Designing a minibinder against a bacterial copper-binding protein

This site mixes two kinds of chemistry. Tryptophan, proline and methionine offer greasy surface on a loop and a strand, while lysines and an aspartate sit nearby. A binder must cover the first group while accommodating the charges of the second.

The target is a copper-binding protein from Pseudomonadota, possibly a single domain of it: MKKILWLGLIGFLSMGLTGASVAQEPPVSATGVVQQVKPEQQKVKIDHDPIPALGWPAMSMYFRVKDKTVLEGVSPGDKVRFEMKKDAKGLAITRIEKAAK

The starting binder is a 70-residue helical protein: SPEEEKRARMKRLAESVAEYVAGRKSALPAMFALMSEEQILDIVEEAREEGVVSDEFVERVRRIFRERVQ

Folding the sequences together gives this model.
């Protein structure tokens, strides 16, 4: 019985801190040219410009997307601006916008 | 040329991964700190698609990553 009271207090404090854990790092913005889109694998290959905030040079690599809808309307050859957020699996693209040609 | 520089950079990155997973390096270069193993494997796979590393190289890296998880 005494153990239940302690677990209840700890659980209440943990629930109260849930909002604090939502305070995440600001998104990282980048630009590049789309090379390939693989919606079935939830990733997109982008020949991206340097990303100084990450210390990354210009390179062509696959980025994981948060979900397939991020890739809607995105085609090879598109110049894009995109945002990334870190999660437990690393960086994922959360938003892609076509840039002016 | 910028494309040749990009290809050479990708080759060096893929080689850095191989040295790390083989235990010849104690840490990956700092730029990998925010990458998942999947993203790192994708960089190695891109280097293979560009013709700068072999299929056997990629399979060796993939195998070593699997062994490190176990």
């Amino acid at each position: 019985m005494k153990k239940i009271l302690w677990l209840g207090l700890i659980g209440f404090l943990s629930m109260g801190l849930t909002g604090a854990s939502v305070a995440q790092e600001p998104p990282v913005s980048a630009t590049g040219v789309v090379q390939q889109v693989k919606p079935e694998q939830q990733k997109v290959k982008i020949d991206h410009d340097p990303i100084p905030a990450l210390g990354w040079p210009a390179m062509s690599m696959y980025f994981r997307v948060k979900d397939k809808t991020v890739l809607e309307g995105v085609s090879p050859g598109d110049k894009v601006r995109f945002e990334m957020k870190k999660d437990a699996k690393g960086l994922a693209i959360t938003r892609i916008e076509k840039a002016a040609k | 040329s910028p494309e040749e520089e990009k290809r050479a950079r990708m080759k060096r990155l893929a080689e850095s991964v191989a040295e790390y997973v083989a235990g010849r390096k104690s840490a990956l270069p700092a730029m990998f700190a925010l990458m998942s193993e999947e993203q790192i494997l994708d960089i190695v796979e891109e280097a293979r698609e560009e013709g700068v590393v072999s299929d056997e190289f990629v399979e060796r890296v993939r195998r070593i990553f699997r062994e490190r998880v176990q």

No binder here has been made or tested; all structures and binding effects are predicted. Every substitution is in the binder, and each mutant is built on and compared with the template, the best design so far.

Q: Leu13 in helix 1 grazes the target's Met59, and Glu46 in helix 3 packs and forms a salt bridge with its Lys45. What is the predicted net effect of L13I with E46D?

A: A gain, and this mutant becomes the template. The binder shifts, Ile13 and Ile43 pack on the target's Met59, and the shorter Asp46 keeps the salt bridge, though Met31 leaves the target's Pro57. Better coverage of the methionine may explain the gain.

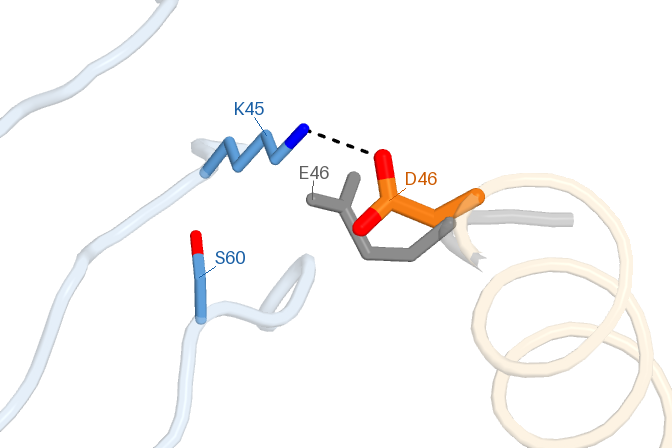
E46D near the target's Lys45 and Ser60, with the old side chain gray, the new one orange and target residues blue. In every panel, a dashed line is a polar contact in that particular model; some don't hold up in repeat predictions, and the text doesn't count them.

Q: Met35, in a loop, lies against the target's Trp56 and Met61, while Asp46 pairs with its Lys45. Are M35Q and D46E predicted to strengthen binding?

A: No, it weakens sharply, and no reliable complex emerges. Glutamate served at position 46 in the starting design, so suspicion falls on glutamine, a polar group among greasy neighbors.

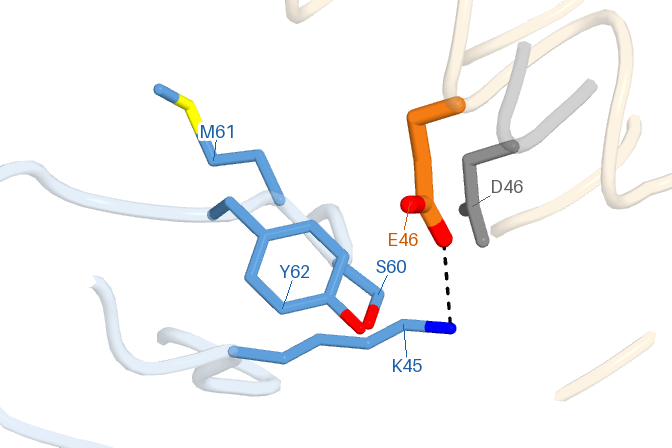
D46E with the target's Lys45, Ser60, Met61 and Tyr62.

Q: Glu4 in helix 1 and Val69 in helix 4 make no lasting target contact. Do E4A and V69A make a weaker binder in the model?

A: No, a stronger one, and both enter the template. Neither alanine engages the target, so contacts do not explain the gain. Alanine's preference for helices may contribute.

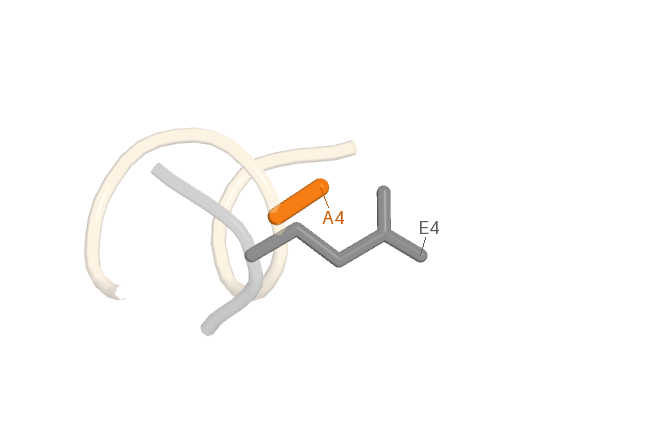
E4A, with no target residue near enough to draw.

Q: In helix 2, Met31 touches the target's Trp56, Pro57 and Met59. Leu34 touches its Trp56, Lys86 and Leu91, with a backbone hydrogen bond to the last. Up, down or flat: where do M31F and L34I send predicted binding?

A: Down. Phe31 meets the target's Leu54 and Trp56, and Ile34 keeps only Lys86. The binder's Gln39 gains a hydrogen bond to the target's Leu91 backbone, but Glu38 loses its salt bridge and Asp42 its packing. Both replacements are hydrophobic, suggesting that shape matters too.

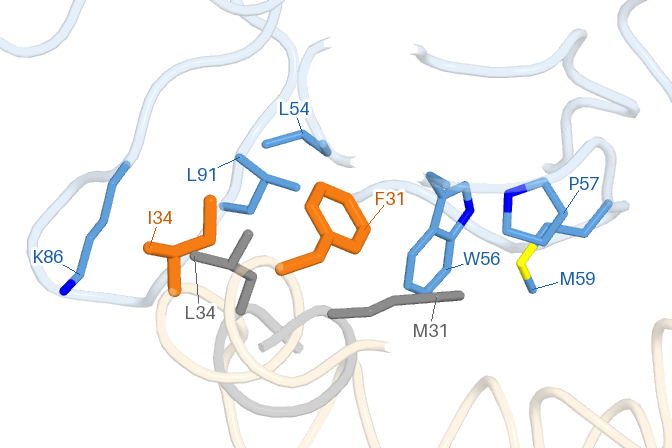
M31F and L34I with the target's Trp56, Pro57, Met59, Lys86 and Leu91.

Q: Glu19 in helix 1 and Val52 in a loop have no steady target partner. What net change is expected from E19A and V52L?

A: A gain in predicted binding, and the template takes both. The new residues also stay clear, so the effect is probably indirect. The binder's Arg9 now packs on the target's Pro57, Ile43 reaches Met61, and the Met31 backbone hydrogen-bonds to Trp56, while Leu34 leaves that tryptophan.

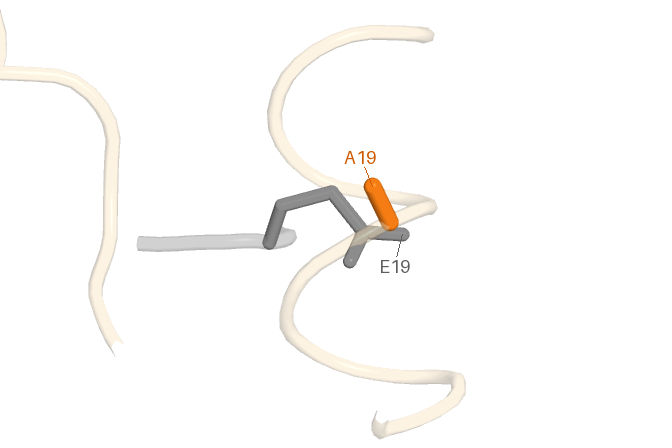
E19A, with no target residue within drawing range.

Q: Arg9 in helix 1 rests on the target's Pro57 and Ala58 and hydrogen-bonds to the Ala58 backbone. Met35 covers the target's Trp56 and Met61. Do R9F and M35Y tighten the modelled hold?

A: No, it becomes far weaker, with no dependable placement. Phenylalanine cannot donate arginine's hydrogen bond, and tyrosine may be too bulky to replace methionine. Either could be responsible.

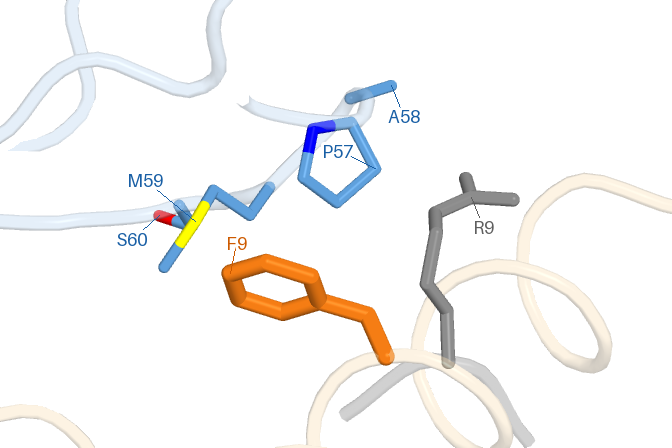
R9F, laid onto the earlier pose, with the target's Pro57, Ala58, Met59 and Ser60.

Q: Lys6 in helix 1 forms a salt bridge with the target's Asp47, and Arg9 holds its Pro57 and Ala58. Do K6M and R9Q weaken predicted binding?

A: Yes. Met6 packs on the target's Met59, and Gln9 retains only Pro57. The added greasy contact apparently does not repay the lost salt bridge and backbone hydrogen bond.

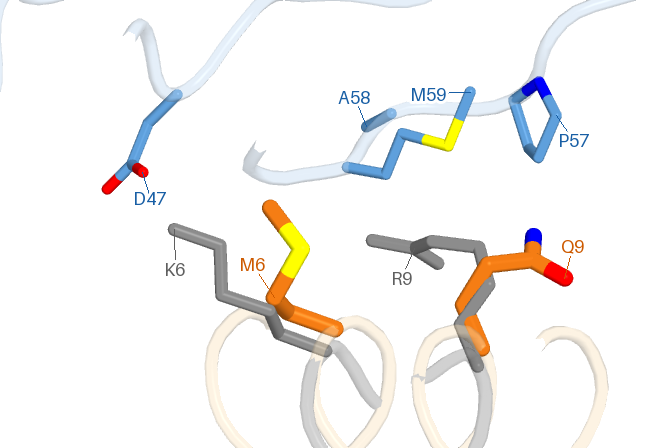
K6M and R9Q with the target's Asp47, Pro57, Ala58 and Met59.

Q: Lys6 pairs with the target's Asp47, and Ile13 sits on its Met59. Does computed binding go up, down or stay flat with K6Q and I13Q?

A: Far down. Gln6 finds no steady partner, while Gln13 still touches the methionine, now with a polar side chain. The binder's Leu28 and Leu34 pick up packing, but Arg9 loses its hold on the target's Pro57 and Ala58. The substitutions seem to loosen helix 1.

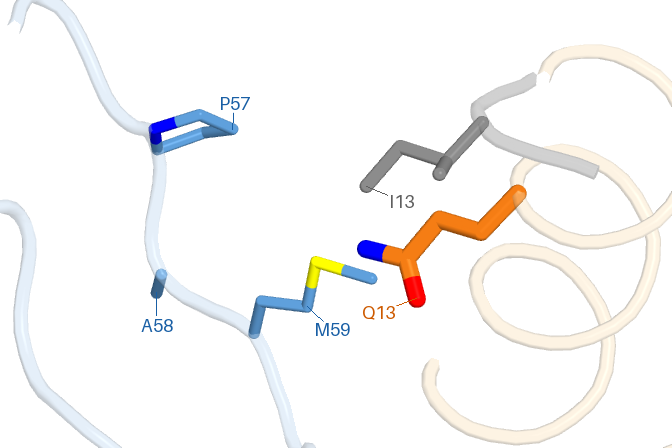
I13Q with the target's Pro57, Ala58 and Met59.

Q: Met31 packs on the target's Trp56 and bonds to it through the backbone. Gln39 in helix 3 hydrogen-bonds to the target's Tyr62 backbone. What is the predicted net result of M31E and Q39N?

A: A large loss, leaving no trustworthy complex. Burying glutamate's charge against a nonpolar patch is a likely cost, though the shorter asparagine may contribute.

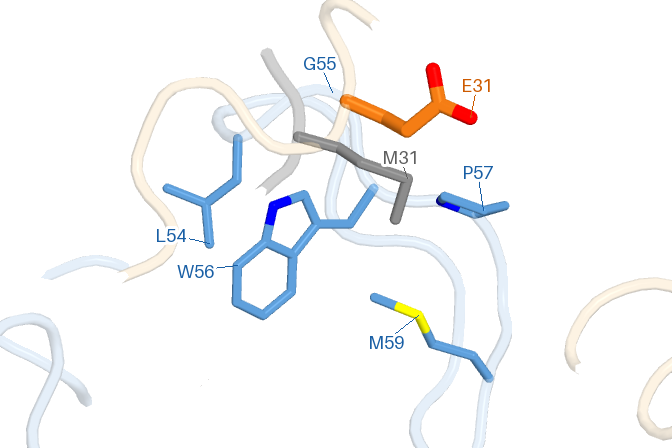
M31E with the target's Leu54, Trp56, Pro57 and Met59.

Q: Ser26, in a loop, has no regular target contact, and Gln39 bonds to the target's Tyr62 backbone. Are S26P and Q39M expected to strengthen binding?

A: No, predicted binding stays about level, and the template is unchanged. Pro26 stays clear, Met39 brushes the target's Trp56, Met61 and Tyr62, and Arg9 stops packing on its Ala58. The Gln39 hydrogen bond appears dispensable.

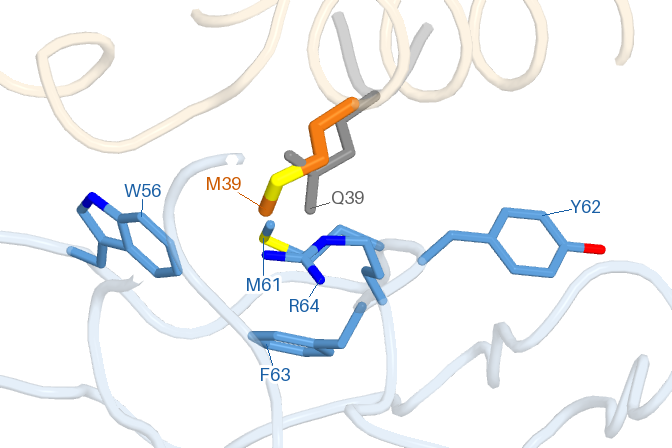
Q39M with the target's Trp56, Met61 and Tyr62.

Q: Arg9 holds the target's Pro57 and Ala58, and Asp46 pairs with its Lys45. Do R9Y and D46L give a weaker predicted binder?

A: Yes, much weaker. In a shifted pose, Tyr9 hydrogen-bonds to the target's Trp56 and packs on it, Pro57 and Met59, while Leu46 only skims Met59. The salt bridges from binder positions 6 and 46 vanish, as does Ile13's packing. Those losses probably outweigh the new aromatic contacts.

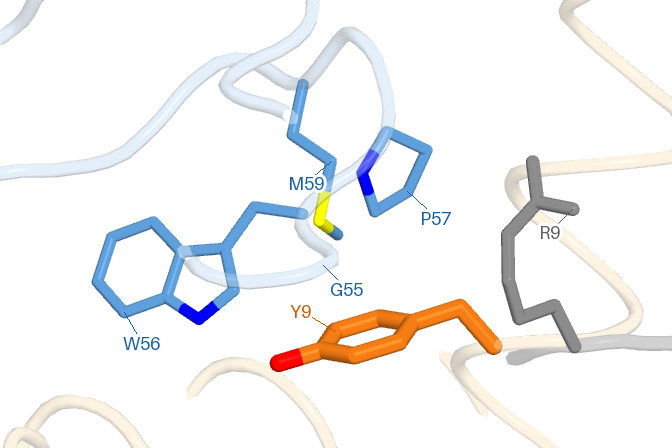
R9Y, with the old binder laid onto the new pose, beside the target's Gly55, Trp56, Pro57 and Met59.

Q: Arg9 contacts the target's Pro57 and Ala58, and Glu38 in helix 3 forms a salt bridge with its Lys43. Up, down or flat: what is predicted for R9Q with E38Q?

A: Down. Gln9 again keeps only the proline, Gln38 loses its partner, and the binder's Ile43 leaves the target's Met61. Both R9Q mutants also remove a salt bridge, so arginine's share of the loss remains uncertain.

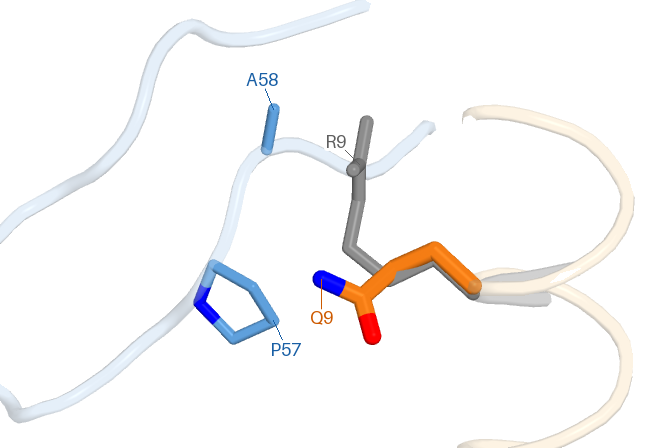
R9Q with the target's Pro57 and Ala58.

Q: Gln39 bonds to the target's Tyr62 backbone. Asp42, also in helix 3, packs on that tyrosine and pairs with the target's Lys43. What is the net computed effect of Q39I and D42L?

A: A large loss. Ile39 hardly reaches the target's Met61, and Leu42 packs on Lys43 and Tyr62 without offering a countercharge. Since Q39M gave up the hydrogen bond at little apparent cost, losing the acid is the likelier cause.

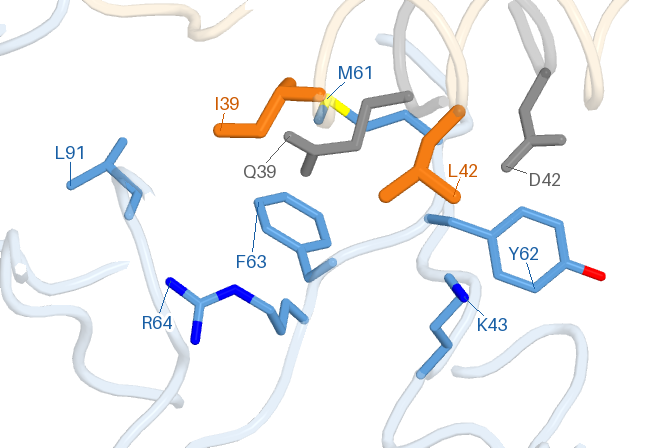
Q39I and D42L with the target's Lys43, Met61, Tyr62 and Leu91.

Q: Neither Leu28, in a loop, nor the binder's Phe57, in helix 4, steadily touches the target. Do L28N and F57L strengthen the predicted hold?

A: Yes, and this is the new template. Asn28 hydrogen-bonds to the target's Gly55 backbone, while Leu57 stays clear. The binder's Met31 loses its backbone bond and Ile43 its contact with the target's Met61. Pairing an amide with exposed backbone plausibly helps, although F57L may share the credit.

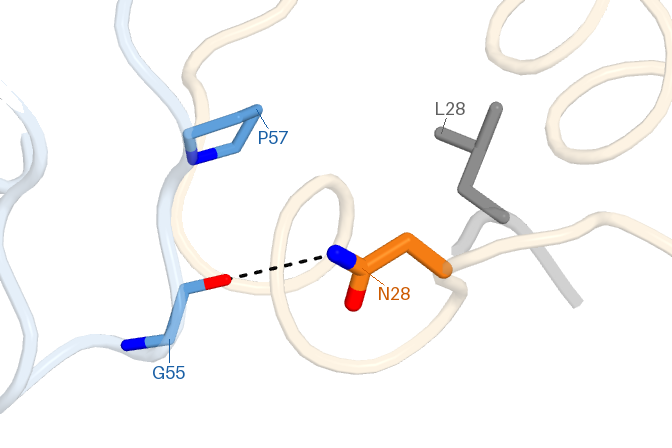
L28N, with the old binder laid onto the new pose, beside the target's Gly55 and Pro57.

Q: Val17 in helix 1 has no lasting target contact. Gln39 packs on the target's Met61 and bonds to its Tyr62 backbone. Do V17A and Q39V weaken modelled binding?

A: No, they strengthen it, and both join the template. Ala17 stays clear, Val39 only grazes the target's Met61 and Tyr62, and Met31 leaves its Pro57. The contacts offer no explanation for the gain.

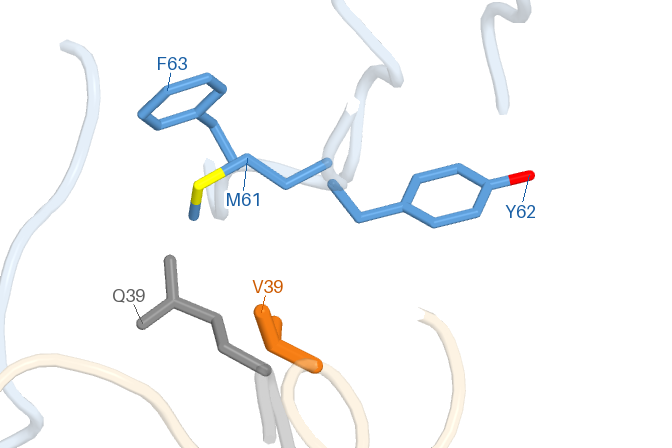
Q39V with the target's Met61, Tyr62 and Phe63.

Q: Met31 packs on the target's Trp56 and Met59, and Val39 lightly touches its Met61 and Tyr62. Is predicted binding up, down or flat with M31Y and V39L?

A: Steeply down, with no convincing placement. As with phenylalanine earlier, a rigid ring may fit poorly where methionine can bend, though Leu39 cannot be cleared.

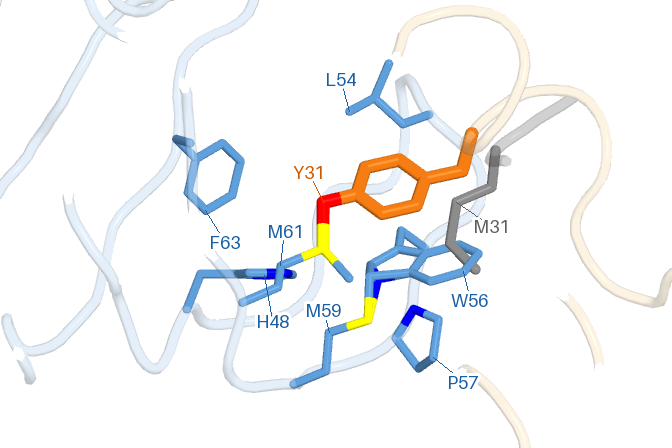
M31Y with the target's Leu54, Trp56, Pro57, Met59 and Met61.

Q: Starting from those same contacts, what net effect is predicted for M31V and V39R?

A: A large loss, again without a reliable complex. Valine may be too short to span the target's Trp56 and Met59, and arginine brings bulk and charge beside its Met61.

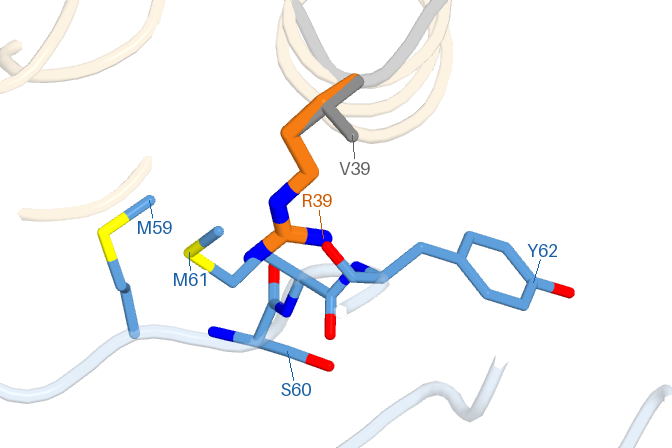
V39R, laid onto the earlier pose, with the target's Met59, Ser60, Met61 and Tyr62.

Q: Val39 skims the target's Met61 and Tyr62, and Ile43 in helix 3 covers its Met59 and Met61. Do V39G and I43Q improve computed binding?

A: No, it falls greatly. Gly39 loses contact, and Gln43 trades methionine packing for a hydrogen bond to the target's Ser60 backbone, while Arg9 regains its Pro57. The trade seems poor, and glycine may also destabilize the helix.

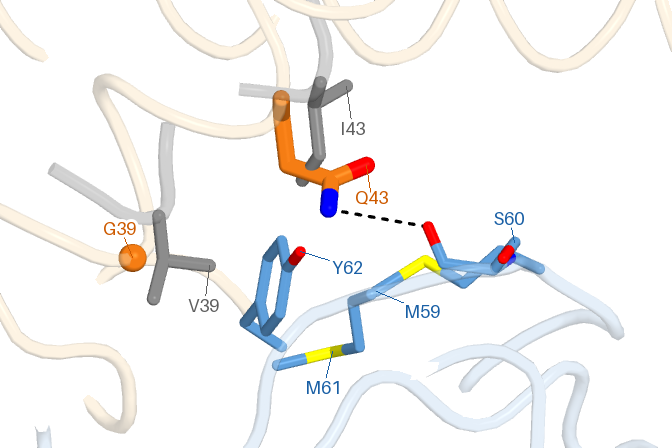
V39G and I43Q with the target's Met59, Ser60, Met61 and Tyr62.

Q: Leu34 packs on the target's Trp56, Lys86 and Leu91, and Met35 on its Trp56, Met59 and Met61. Are L34F and M35L predicted to weaken binding?

A: Yes, greatly. Phe34 packs only on the target's Lys86, with a backbone bond to Leu91, and Leu35 misses Met59. The binder's Arg9 picks up the target's Pro57, but Asn28 loses its hydrogen bond. The new shapes apparently cover the patch less well.

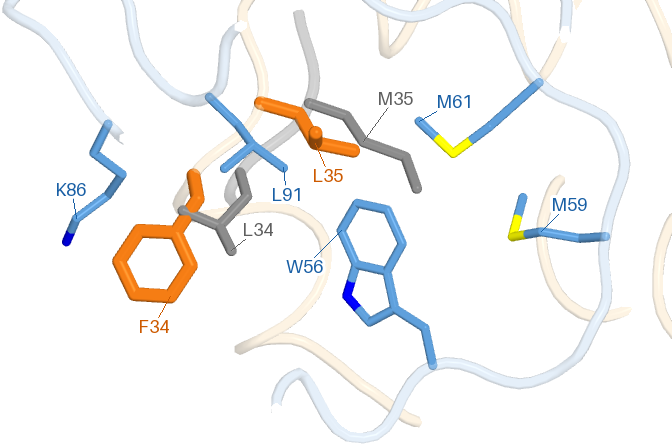
L34F and M35L with the target's Trp56, Met59, Met61, Lys86 and Leu91.

The best design overall is the V17A and Q39V mutant, which also carries E4A, L13I, E19A, L28N, E46D, V52L and F57L. It has a confidently modelled interface and is predicted to bind far better than the start.

Its sequence is: SPEAEKRARMKRIAESAAAYVAGRKSANPAMFALMSEEVILDIVEDAREEGLVSDELVERVRRIFRERAQ

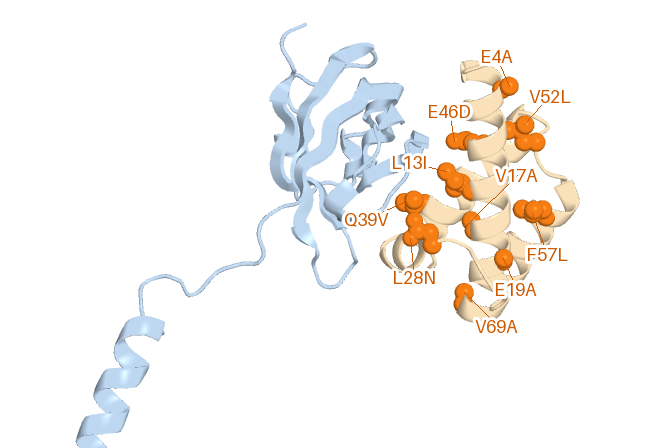
The final complex, with the target pale blue, the binder pale orange and side chains changed from the start as orange spheres.

Because substitutions came in pairs, lessons about single positions are inferences. The predictions favor a nonpolar, aliphatic center. The binder's Met31 and Met35 cover the target's Trp56 and Met59, Leu34 spans Trp56, Lys86 and Leu91, Ile13 covers Pro57 and Met59, and Ile43 covers Met59 and Met61. Every mutant replacing Met31, Leu34 or Met35 fares worse, even with another hydrophobic residue.

Around that center, the predictions favor complementary charges: binder Lys6 facing the target's Asp47, Glu38 facing Lys43, and Asp46 facing Lys45, with Asp42 retained against Tyr62. The binder's Arg9 and Asn28 supply hydrogen bonds to the target's backbone at Ala58 and Gly55. Position 39 accepts valine, glutamine or methionine in the sequences tried. The changes to avoid are aromatic rings at binder positions 9, 31, 34 and 35, polar side chains in the greasy center, and removal of the charges around it.